# Substitutions at a nanobody interface with an SRPBCC family protein

The starting design was a 120-residue nanobody that sat across helices and adjoining loops of its target, an SRPBCC family protein from the Bacteroidota/Chlorobiota group. All structures and outcomes described here were computed, and none was confirmed by experiment.

Target sequence: MKLSFIINKPANIIFDYLTDMQKFVSVHPVITKINPIENNTYLVYETLKIGFIPISFTYPVTVESNRVEKTITIRATVMRLTNIEMNFIIKEDKAFCIVEETIHFQSPLPLQSIMESIFKKQHRLLFNNIELLP

Starting nanobody: QVQLQESGGGLVQPGGSLRLSCAASGFTVNDVFMSWVRQAPGEGREWVSSIIKFLGLKYYADSVKGRFTIARDNVKNTLYLLMDSLKSDDTAVYYCARGNGVGTEYVESWGQGTQVTVSS

Here is the predicted structure of the unmutated complex.
């Protein structure tokens, strides 16, 4: 799945909010806590609402980034079944940035279209929250 | 169960000040996006201010920047809006809201509202 966002913020601000886990959790719509495990590896706590029912779960994440190239790769394994790889590139324009995201899902379950809908909504909210930063 | 209870509204003259409070229960105010949203007579809901979870960065609508201050007390589990230099255009019902983002589109729960009236 490919997503693109136009963000009226400096590229370094967007990069910081995608790579600093305290900043990331503060703007993320459903992630409630992120604990470091090792260098670039973290334990992520998430609560999704399905209808009125909250579902909480925890999963490991690795974050790799290059500030010069403005690229971020986030890999997660959810419930030991679904591997998710998110690749971000931040492209500067004079007045704004364009954030391009590619998301790859690998799961034995036929959940790709549901997961795509969830991630599209979450990431639109995430970048809206970043764009509105003071 | 989630509950939001606003208080502190009232009648003030232009240039006056008010402090709104929102007591929250059933969740921790530090763990979610908290917002103030207002509705003037005959108008839709207008986002006023938000405070983000954990880091507590504060967002303001342009119409209230420099005059309003949002604050959060994690010990009392309470959200505040300190309103200074009030204008007649600030007359509205003010709602406390919890949600997943900044703005009115992402609100999950609303309080009952408190009336603020600014008139000479």
């Amino acid at each position: 799945m490919k997503l693109s966002f136009i963000i009226n913020k400096p590229a370094n601000i967007i990069f910081d909010y995608l790579t600093d886990m305290q900043k990331f959790v503060s703007v993320h719509p459903v992630i409630t806590k992120i604990n470091p495990i090792e260098n670039n590896t973290y334990l992520v706590y998430e609560t999704l609402k399905i209808g009125f029912i909250p579902i909480s779960f925890t999963y490991p994440v690795t974050v790799e980034s290059n500030r010069v190239e403005k690229t971020i790769t986030i890999r997660a394994t959810v419930m030991r079944l679904t591997n998710i790889e998110m690749n971000f590139i931040i492209k500067e324009d004079k007045a704004f940035c364009i954030v391009e995201e590619t998301i790859h899902f690998q799961s034995p379950l036929p959940l790709q279209s549901i997961m795509e809908s969830i991630f599209k909504k979450q990431h639109r909210l995430l970048f809206n929250n970043i764009e509105l930063l003071p | 169960q989630v509950q939001l209870q606003e208080s502190g509204g009232g009648l003030v003259q232009p240039g006056g000040s008010l402090r709104l409070s929102c007591a929250a229960s059933g969740f921790t105010v530090n763990d979610v996006f908290m917002s103030w949203v207002r509705q003037a007579p005959g108008e839709g809901r207008e986002w006023v201010s938000s405070i983000i979870k954990f880091l507590g960065l504060k967002y303001y609508a342009d119409s209230v920047k420099g005059r309003f201050t949002i604050a959060r007390d994690n010990v009392k589990n309470t959200l505040y809006l300190l309103m200074d230099s009030l204008k007649s255009d600030d007359t509205a019902v003010y709602y406390c809201a919890r949600g997943n983002g900044v703005g009115t589109e992402y609100v999950e729960s609303w309080g009952q509202g408190t009336q603020v009236t600014v008139s000479s």

Numbering is sequential along each chain and follows no antibody scheme. The binder's CDR2 loop lay against target residues Gln22 to Ile31, with its Tyr59 reaching the target's C-terminus. In CDR1, Phe33 bridged target Val27 and Asn129, while CDR3 met target Pro29, Lys49 and the helix bearing Leu125. Each variant was made from the best design so far, the incumbent, and compared with it.

## Lysine 53 to arginine

The binder's Lys53 rested on target Ser26 and hydrogen-bonded to the backbone of His28 and Ile31. With arginine in its place, predicted affinity decreased. No reliable pose emerged, so the cause was unclear, but conserving the positive charge was evidently insufficient in this setting.

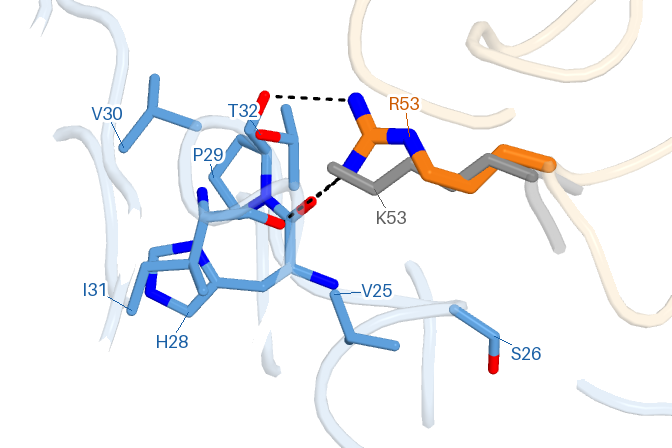
Lysine 53 (gray) to arginine (orange), with target residues including Ser26, His28 and Ile31 in blue. In every panel, a dashed line is a polar contact in that particular model; only those that persist from model to model count as bonds in the text.

## Leucine 55 to glutamate, lysine 58 to threonine, valine 102 to proline

Binder Leu55 lay on target Lys23 and Ser26, and Lys58 grazed target Pro134. Binder Val102 contacted target Leu132 and bonded through its backbone to Asn129. The combination was computed to be unfavorable, and its placement was uncertain. Proline lacks an amide hydrogen and glutamate puts charge at a nonpolar contact, so either might have contributed.

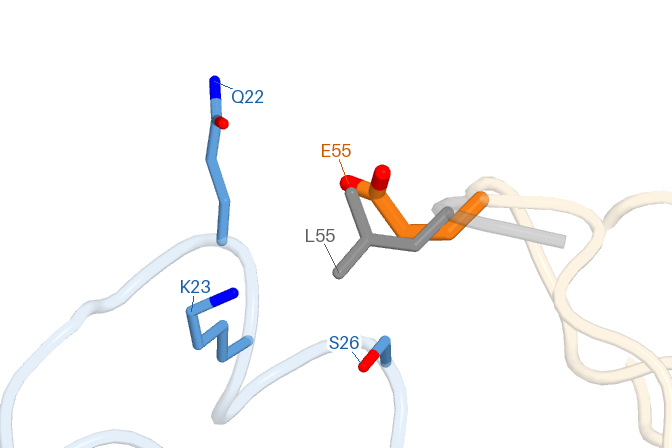
Leucine 55 to glutamate, beside target Gln22, Lys23 and Ser26.

## Asparagine 100 to glycine

In CDR3, Asn100 leaned against target Pro29. Removing its side chain left predicted affinity about the same, and the incumbent stayed. Gly100 made a backbone hydrogen bond to target Asn129, which may have offset the lost packing.

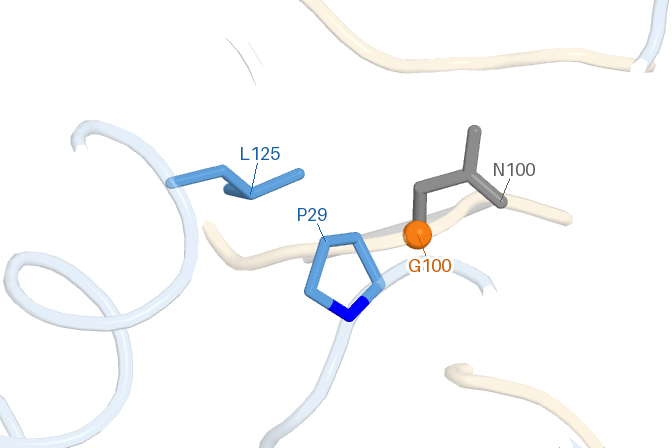
Asparagine 100 to glycine, near target Pro29 and Leu125.

## Asparagine 30 to glycine, leucine 55 to alanine, glutamate 108 to aspartate

All three substitutions shortened binder side chains. Asn30 had no persistent partner, Leu55 covered target Lys23 and Ser26, and Glu108 formed a salt bridge with target Lys49. Predicted affinity decreased. The variant could not be placed reliably, leaving reduced packing and a shorter reach toward the lysine as untested explanations.

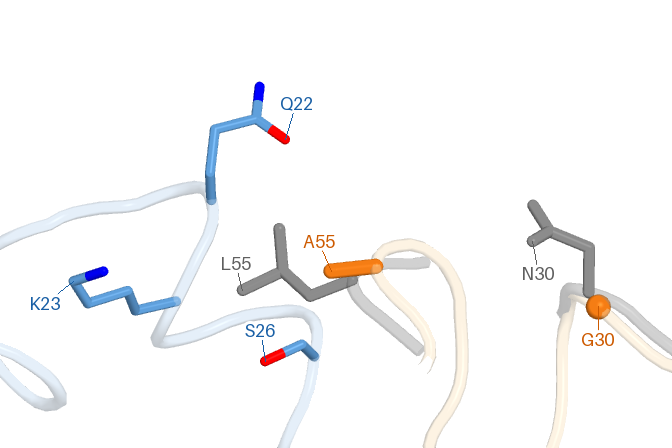
Leucine 55 to alanine and asparagine 30 to glycine, with target Gln22, Lys23 and Ser26.

## Glycine 101 to threonine

The binder's Gly101 only brushed target Asn129. Threonine there was computed to be unfavorable and gave no dependable complex. Glycine permits tight approaches and backbone angles that a branched residue resists, and CDR3 may have needed one or the other.

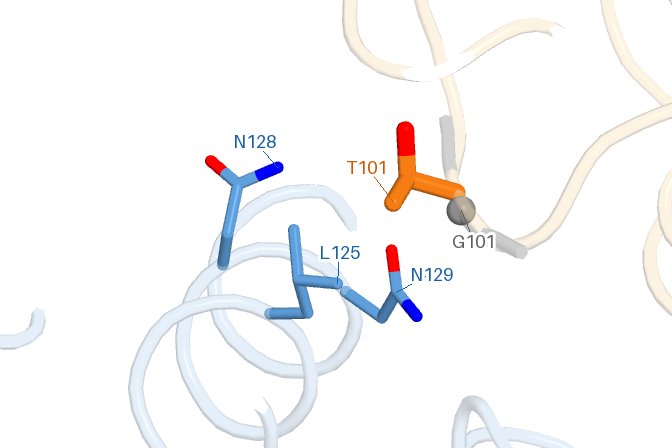
Glycine 101 to threonine, facing target Leu125, Asn128 and Asn129.

## Phenylalanine 33 to arginine, isoleucine 52 to leucine, tyrosine 106 to proline

On the binder, Phe33 contacted target Val27 and Asn129, Ile52 met target Ser26, and Tyr106 lay over target Leu125. Predicted affinity decreased sharply, with no credible pose. The loss of two aromatic surfaces was a plausible cause, although the three effects could not be separated.

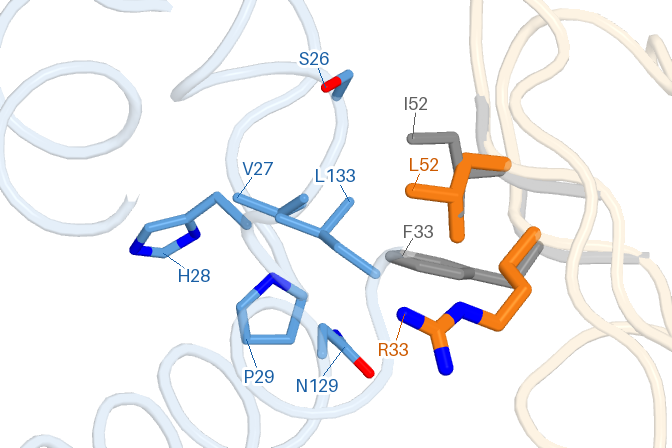
Phenylalanine 33 to arginine and isoleucine 52 to leucine, overlaid on the incumbent's pose near target Ser26, Val27 and Asn129.

## Aspartate 31 to glutamate, lysine 53 to arginine, tyrosine 59 to glycine, asparagine 100 to glutamine

Binder Asp31 had no stable contact, Lys53 bonded to the target backbone at His28 and Ile31, and Asn100 touched target Pro29. Binder Tyr59 bonded to the backbone of target Asn129 and covered Leu132 through Pro134. Predicted affinity increased, and this variant became the incumbent.

Arg53 kept the backbone bonds, Gln100 stayed on target Pro29, Glu31 remained free, and Gly59 scarcely reached the target. Binder Trp47, Ile52 and Val102 gained contacts with target Leu132, Leu133 and Asn128 respectively, while Phe33 left target Asn129. Since arginine alone had been unfavorable, its effect probably depended on, or was outweighed by, the accompanying substitutions.

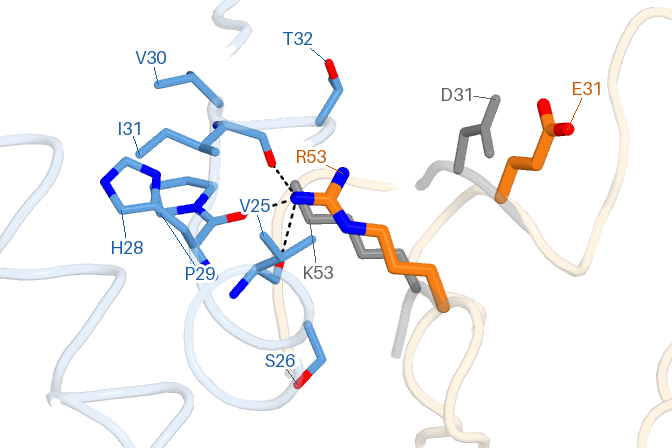
Lysine 53 to arginine and aspartate 31 to glutamate, with target His28, Ile31 and Thr32.

## Leucine 57 to glutamine

The binder's Leu57 made glancing contact with target Tyr17 and Leu133. Glutamine was computed to be unfavorable and was not kept. It did form a hydrogen bond to target Tyr17, but that bond may not have repaid the cost of stripping water from the amide.

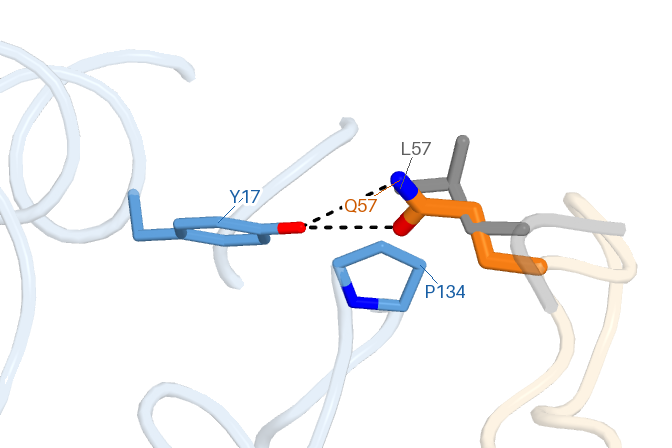
Leucine 57 to glutamine, near target Tyr17 and Pro134.

## Phenylalanine 54 to histidine

In this incumbent, binder Phe54 just reached target Thr32. Histidine made no appreciable difference to predicted affinity, so phenylalanine remained. His54 grazed target Val25, Phe33 regained target Asn129, and Arg53 bonded to the backbone of target Pro29. Why these additions brought no benefit was not evident.

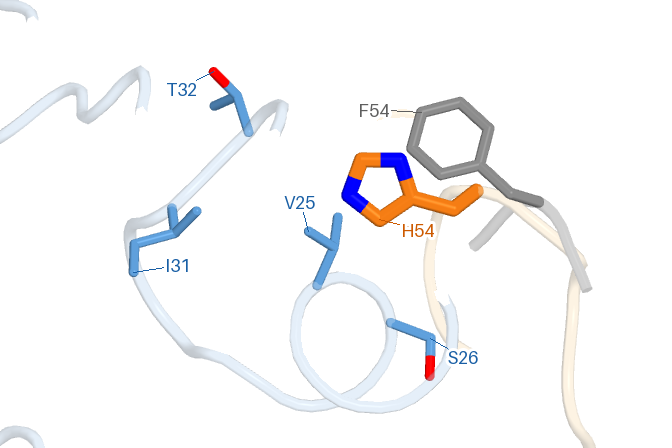
Phenylalanine 54 to histidine, beside target Val25, Ser26, Ile31 and Thr32.

## Phenylalanine 33 to valine, phenylalanine 54 to asparagine, tyrosine 106 to arginine

Three binder rings were replaced: Phe33 on target Val27, Phe54 near target Thr32, and Tyr106 on target Lys121 and Leu125. A large decrease in predicted affinity followed, and the binding mode was unresolved. Lost aromatic packing was again a likely contributor, with no single position isolated.

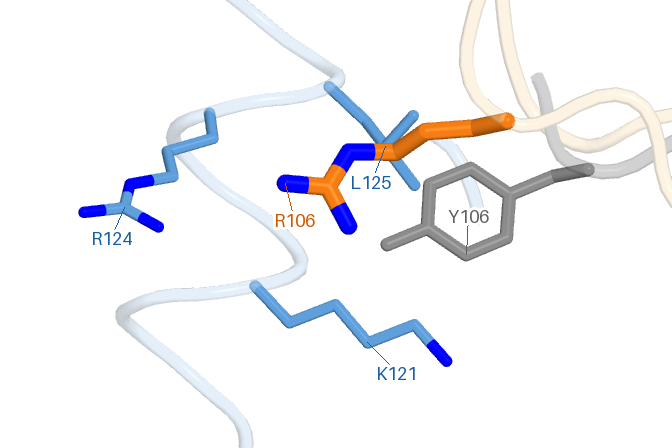
Tyrosine 106 to arginine, with target Lys121, Arg124 and Leu125.

## Isoleucine 52 to threonine

Binder Ile52 sat against target Ser26 and Leu133. Threonine was computed to be favorable and was carried forward. It retained both contacts, while binder Phe33, Arg53 and Leu55 gained packing against target Asn129, Ser26 and Gln22 respectively, and Trp47 left target Leu132. A smaller, more polar residue with the same branching may have let its neighbors settle closer.

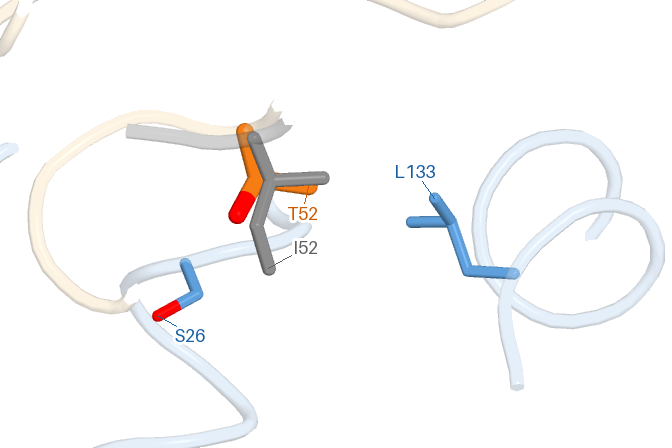
Isoleucine 52 to threonine, with target Ser26 and Leu133.

## Threonine 52 to tyrosine, glycine 59 to phenylalanine, glutamine 100 to phenylalanine, tyrosine 106 to glutamine

Binder Thr52 touched target Ser26 and Leu133, and Gly59 skimmed target Leu132 and Leu133. In CDR3, Gln100 met target Pro29, and Tyr106 met target Lys121 and Leu125. This set was computed to be strongly unfavorable and yielded no trustworthy pose. The new rings may have crowded the interface while a useful one was removed.

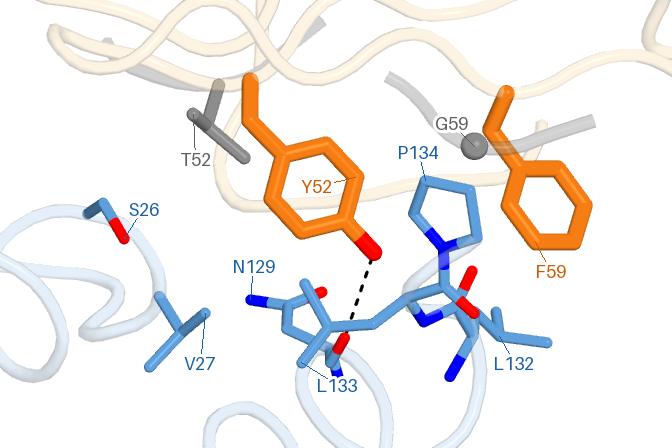
Threonine 52 to tyrosine and glycine 59 to phenylalanine, near target Ser26, Asn129, Leu132 and Leu133.

## Phenylalanine 54 to histidine, alongside Thr52

Binder Phe54, still in marginal contact with target Thr32, was again replaced by histidine. Predicted affinity increased, giving a new incumbent. His54 pressed against target Val25 and hydrogen-bonded to the Thr32 backbone, which a phenyl ring cannot do. Binder Arg53 also reached target Thr32, and Glu108 regained its salt bridge with target Lys49. Only Thr52 distinguished this variant from the earlier histidine variant, suggesting that it helped position the loop.

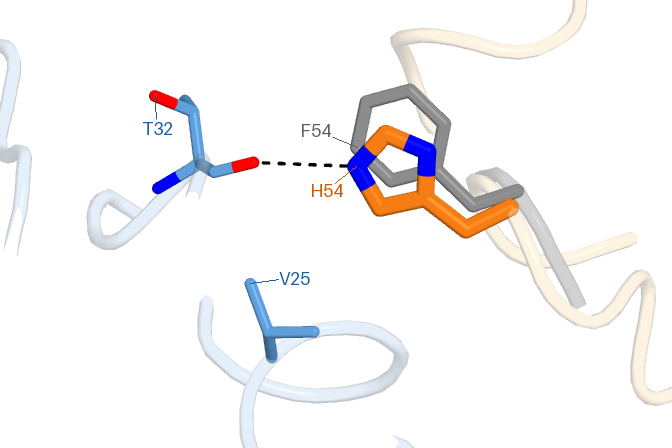
Phenylalanine 54 to histidine, with target Val25 and Thr32.

## Glycine 59 to tyrosine

The binder's Gly59 made little contact with target Leu132 and Leu133. Restoring tyrosine was computed to be neutral, and the incumbent stood. Tyr59 covered both leucines and bonded to the backbone of target Asn129. However, binder Thr52 and Val102 lost target Leu133, and Val102 lost its bond to target Asn128, so gains and losses may have cancelled.

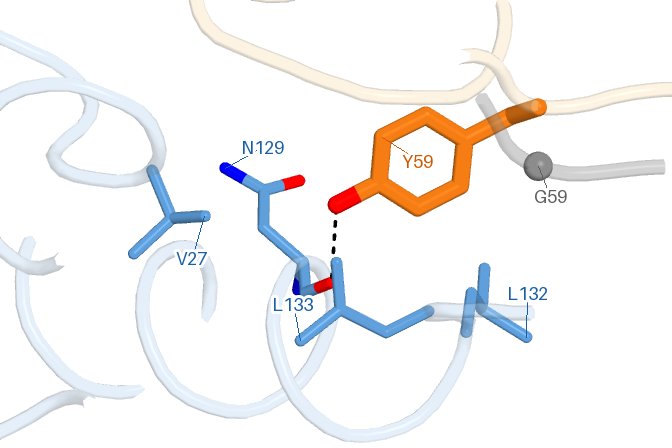
Glycine 59 to tyrosine, near target Asn129, Leu132 and Leu133.

## Valine 32 to serine, leucine 57 to glutamine, glycine 59 to tyrosine

Binder Val32 had no lasting contact, Leu57 now rested on target Tyr17, and Gly59 skimmed target Leu132 and Leu133. Together the substitutions increased predicted affinity, and all were kept.

Gln57 hydrogen-bonded to both target Tyr17 and Ser26 and lay against Leu133. Tyr59 again engaged target Asn129, Leu132 and Leu133, while Ser32 found no steady partner. Binder Gln100 added target Val30, Leu125 and Asn129, although some contacts were lost, including that of Phe33 with target Val27. A better-satisfied amide might explain why Gln57 was now accommodated, but no substitution could be credited alone.

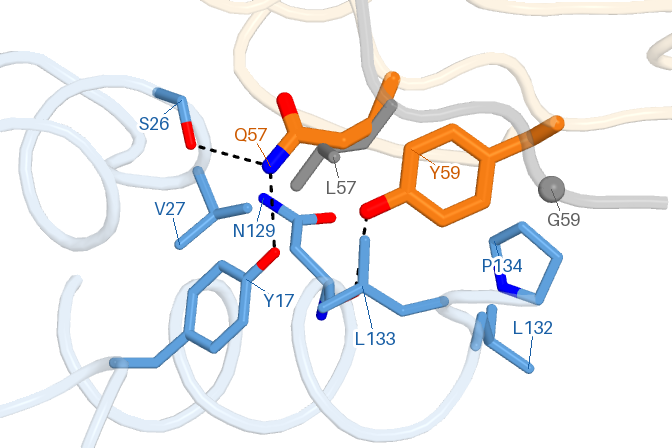
Leucine 57 to glutamine and glycine 59 to tyrosine, with target Tyr17, Ser26, Asn129 and Leu133.

## Histidine 54 to tyrosine

Binder His54 contacted target Val25 and bonded to the Thr32 backbone. With tyrosine, predicted affinity was essentially unchanged, and histidine was retained. Tyr54 reproduced both interactions, suggesting that either polar ring could serve here.

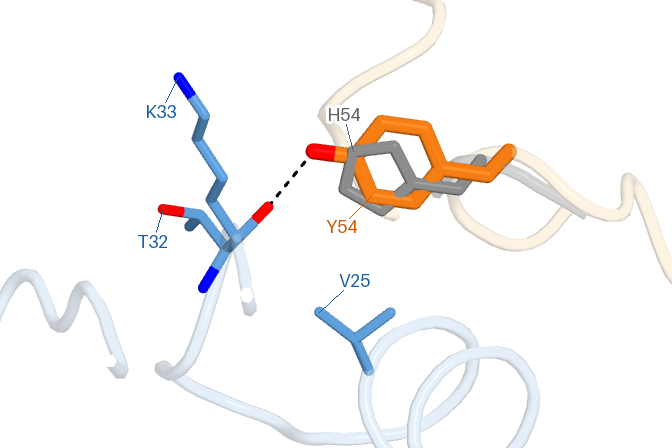
Histidine 54 to tyrosine, beside target Val25, Thr32 and Lys33.

## Glutamate 31 to serine, phenylalanine 33 to serine, histidine 54 to glutamine, leucine 55 to methionine

In CDR1, Glu31 grazed target Thr32 and Lys33, and Phe33 lay on target Asn129. In CDR2, His54 engaged target Val25 and Thr32, and Leu55 covered target Gln22, Lys23 and Ser26. Predicted affinity decreased greatly, and no convincing pose remained. Removing two rings may have cost packing, but the individual contributions were unknown.

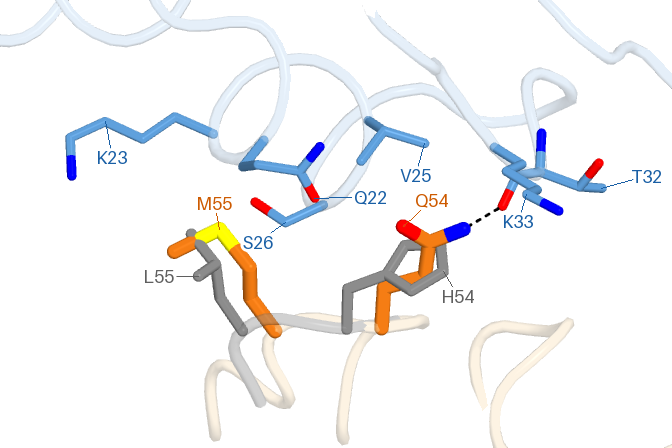
Leucine 55 to methionine and histidine 54 to glutamine, near target Gln22, Lys23, Val25 and Thr32.

## The final design and what the target favors

The best design was the variant that introduced Ser32, Gln57 and the restored Tyr59. It also carried Glu31, Thr52, Arg53, His54 and Gln100. Its predicted affinity was far higher than that of the start, and its interface was modelled with confidence.

Final nanobody: QVQLQESGGGLVQPGGSLRLSCAASGFTVNESFMSWVRQAPGEGREWVSSITRHLGQKYYADSVKGRFTIARDNVKNTLYLLMDSLKSDDTAVYYCARGQGVGTEYVESWGQGTQVTVSS

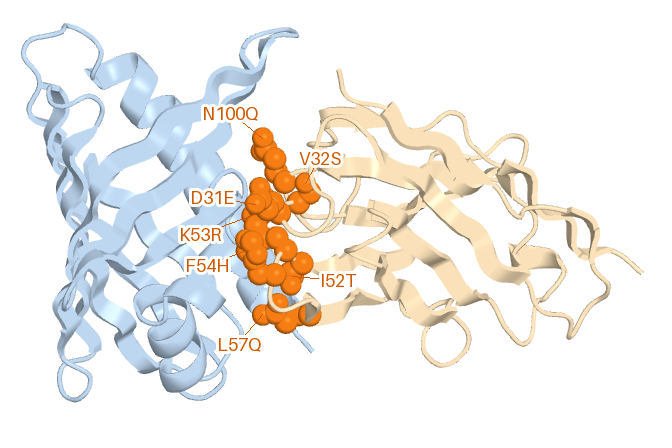
The final complex, with the target in pale blue, the binder in pale orange and side chains that differ from the start as orange spheres.

The predictions favored a CDR2 that offered hydrogen bonds to the target's exposed backbone. This meant a long cationic donor at binder position 53 for target Val25, His28 and Ile31, and a polar ring at 54 for target Thr32. Beside them, a compact threonine at 52 and leucine at 55 fitted against the target helix around Ser26. Glutamine at 57 bridged target Tyr17 and Ser26, but was favored only in the later combination, where Tyr59 covered target Leu132 and Leu133.

Along the target helix from Lys121 to Leu132, the favored design placed binder Phe33, Gln100, Gly101, Val102 and Tyr106. Every large predicted decrease involved replacing Phe33 or Tyr106, and every variant lacking Leu55 was computed to be unfavorable, although none of these residues was changed alone. With that caveat, the predictions argued against stripping these packing surfaces, adding several bulky rings at once, or stiffening CDR3 at positions 101 and 102. They also favored judging positions 53, 54, 57 and 59 together with their neighbors, since the same substitution fared differently in different company.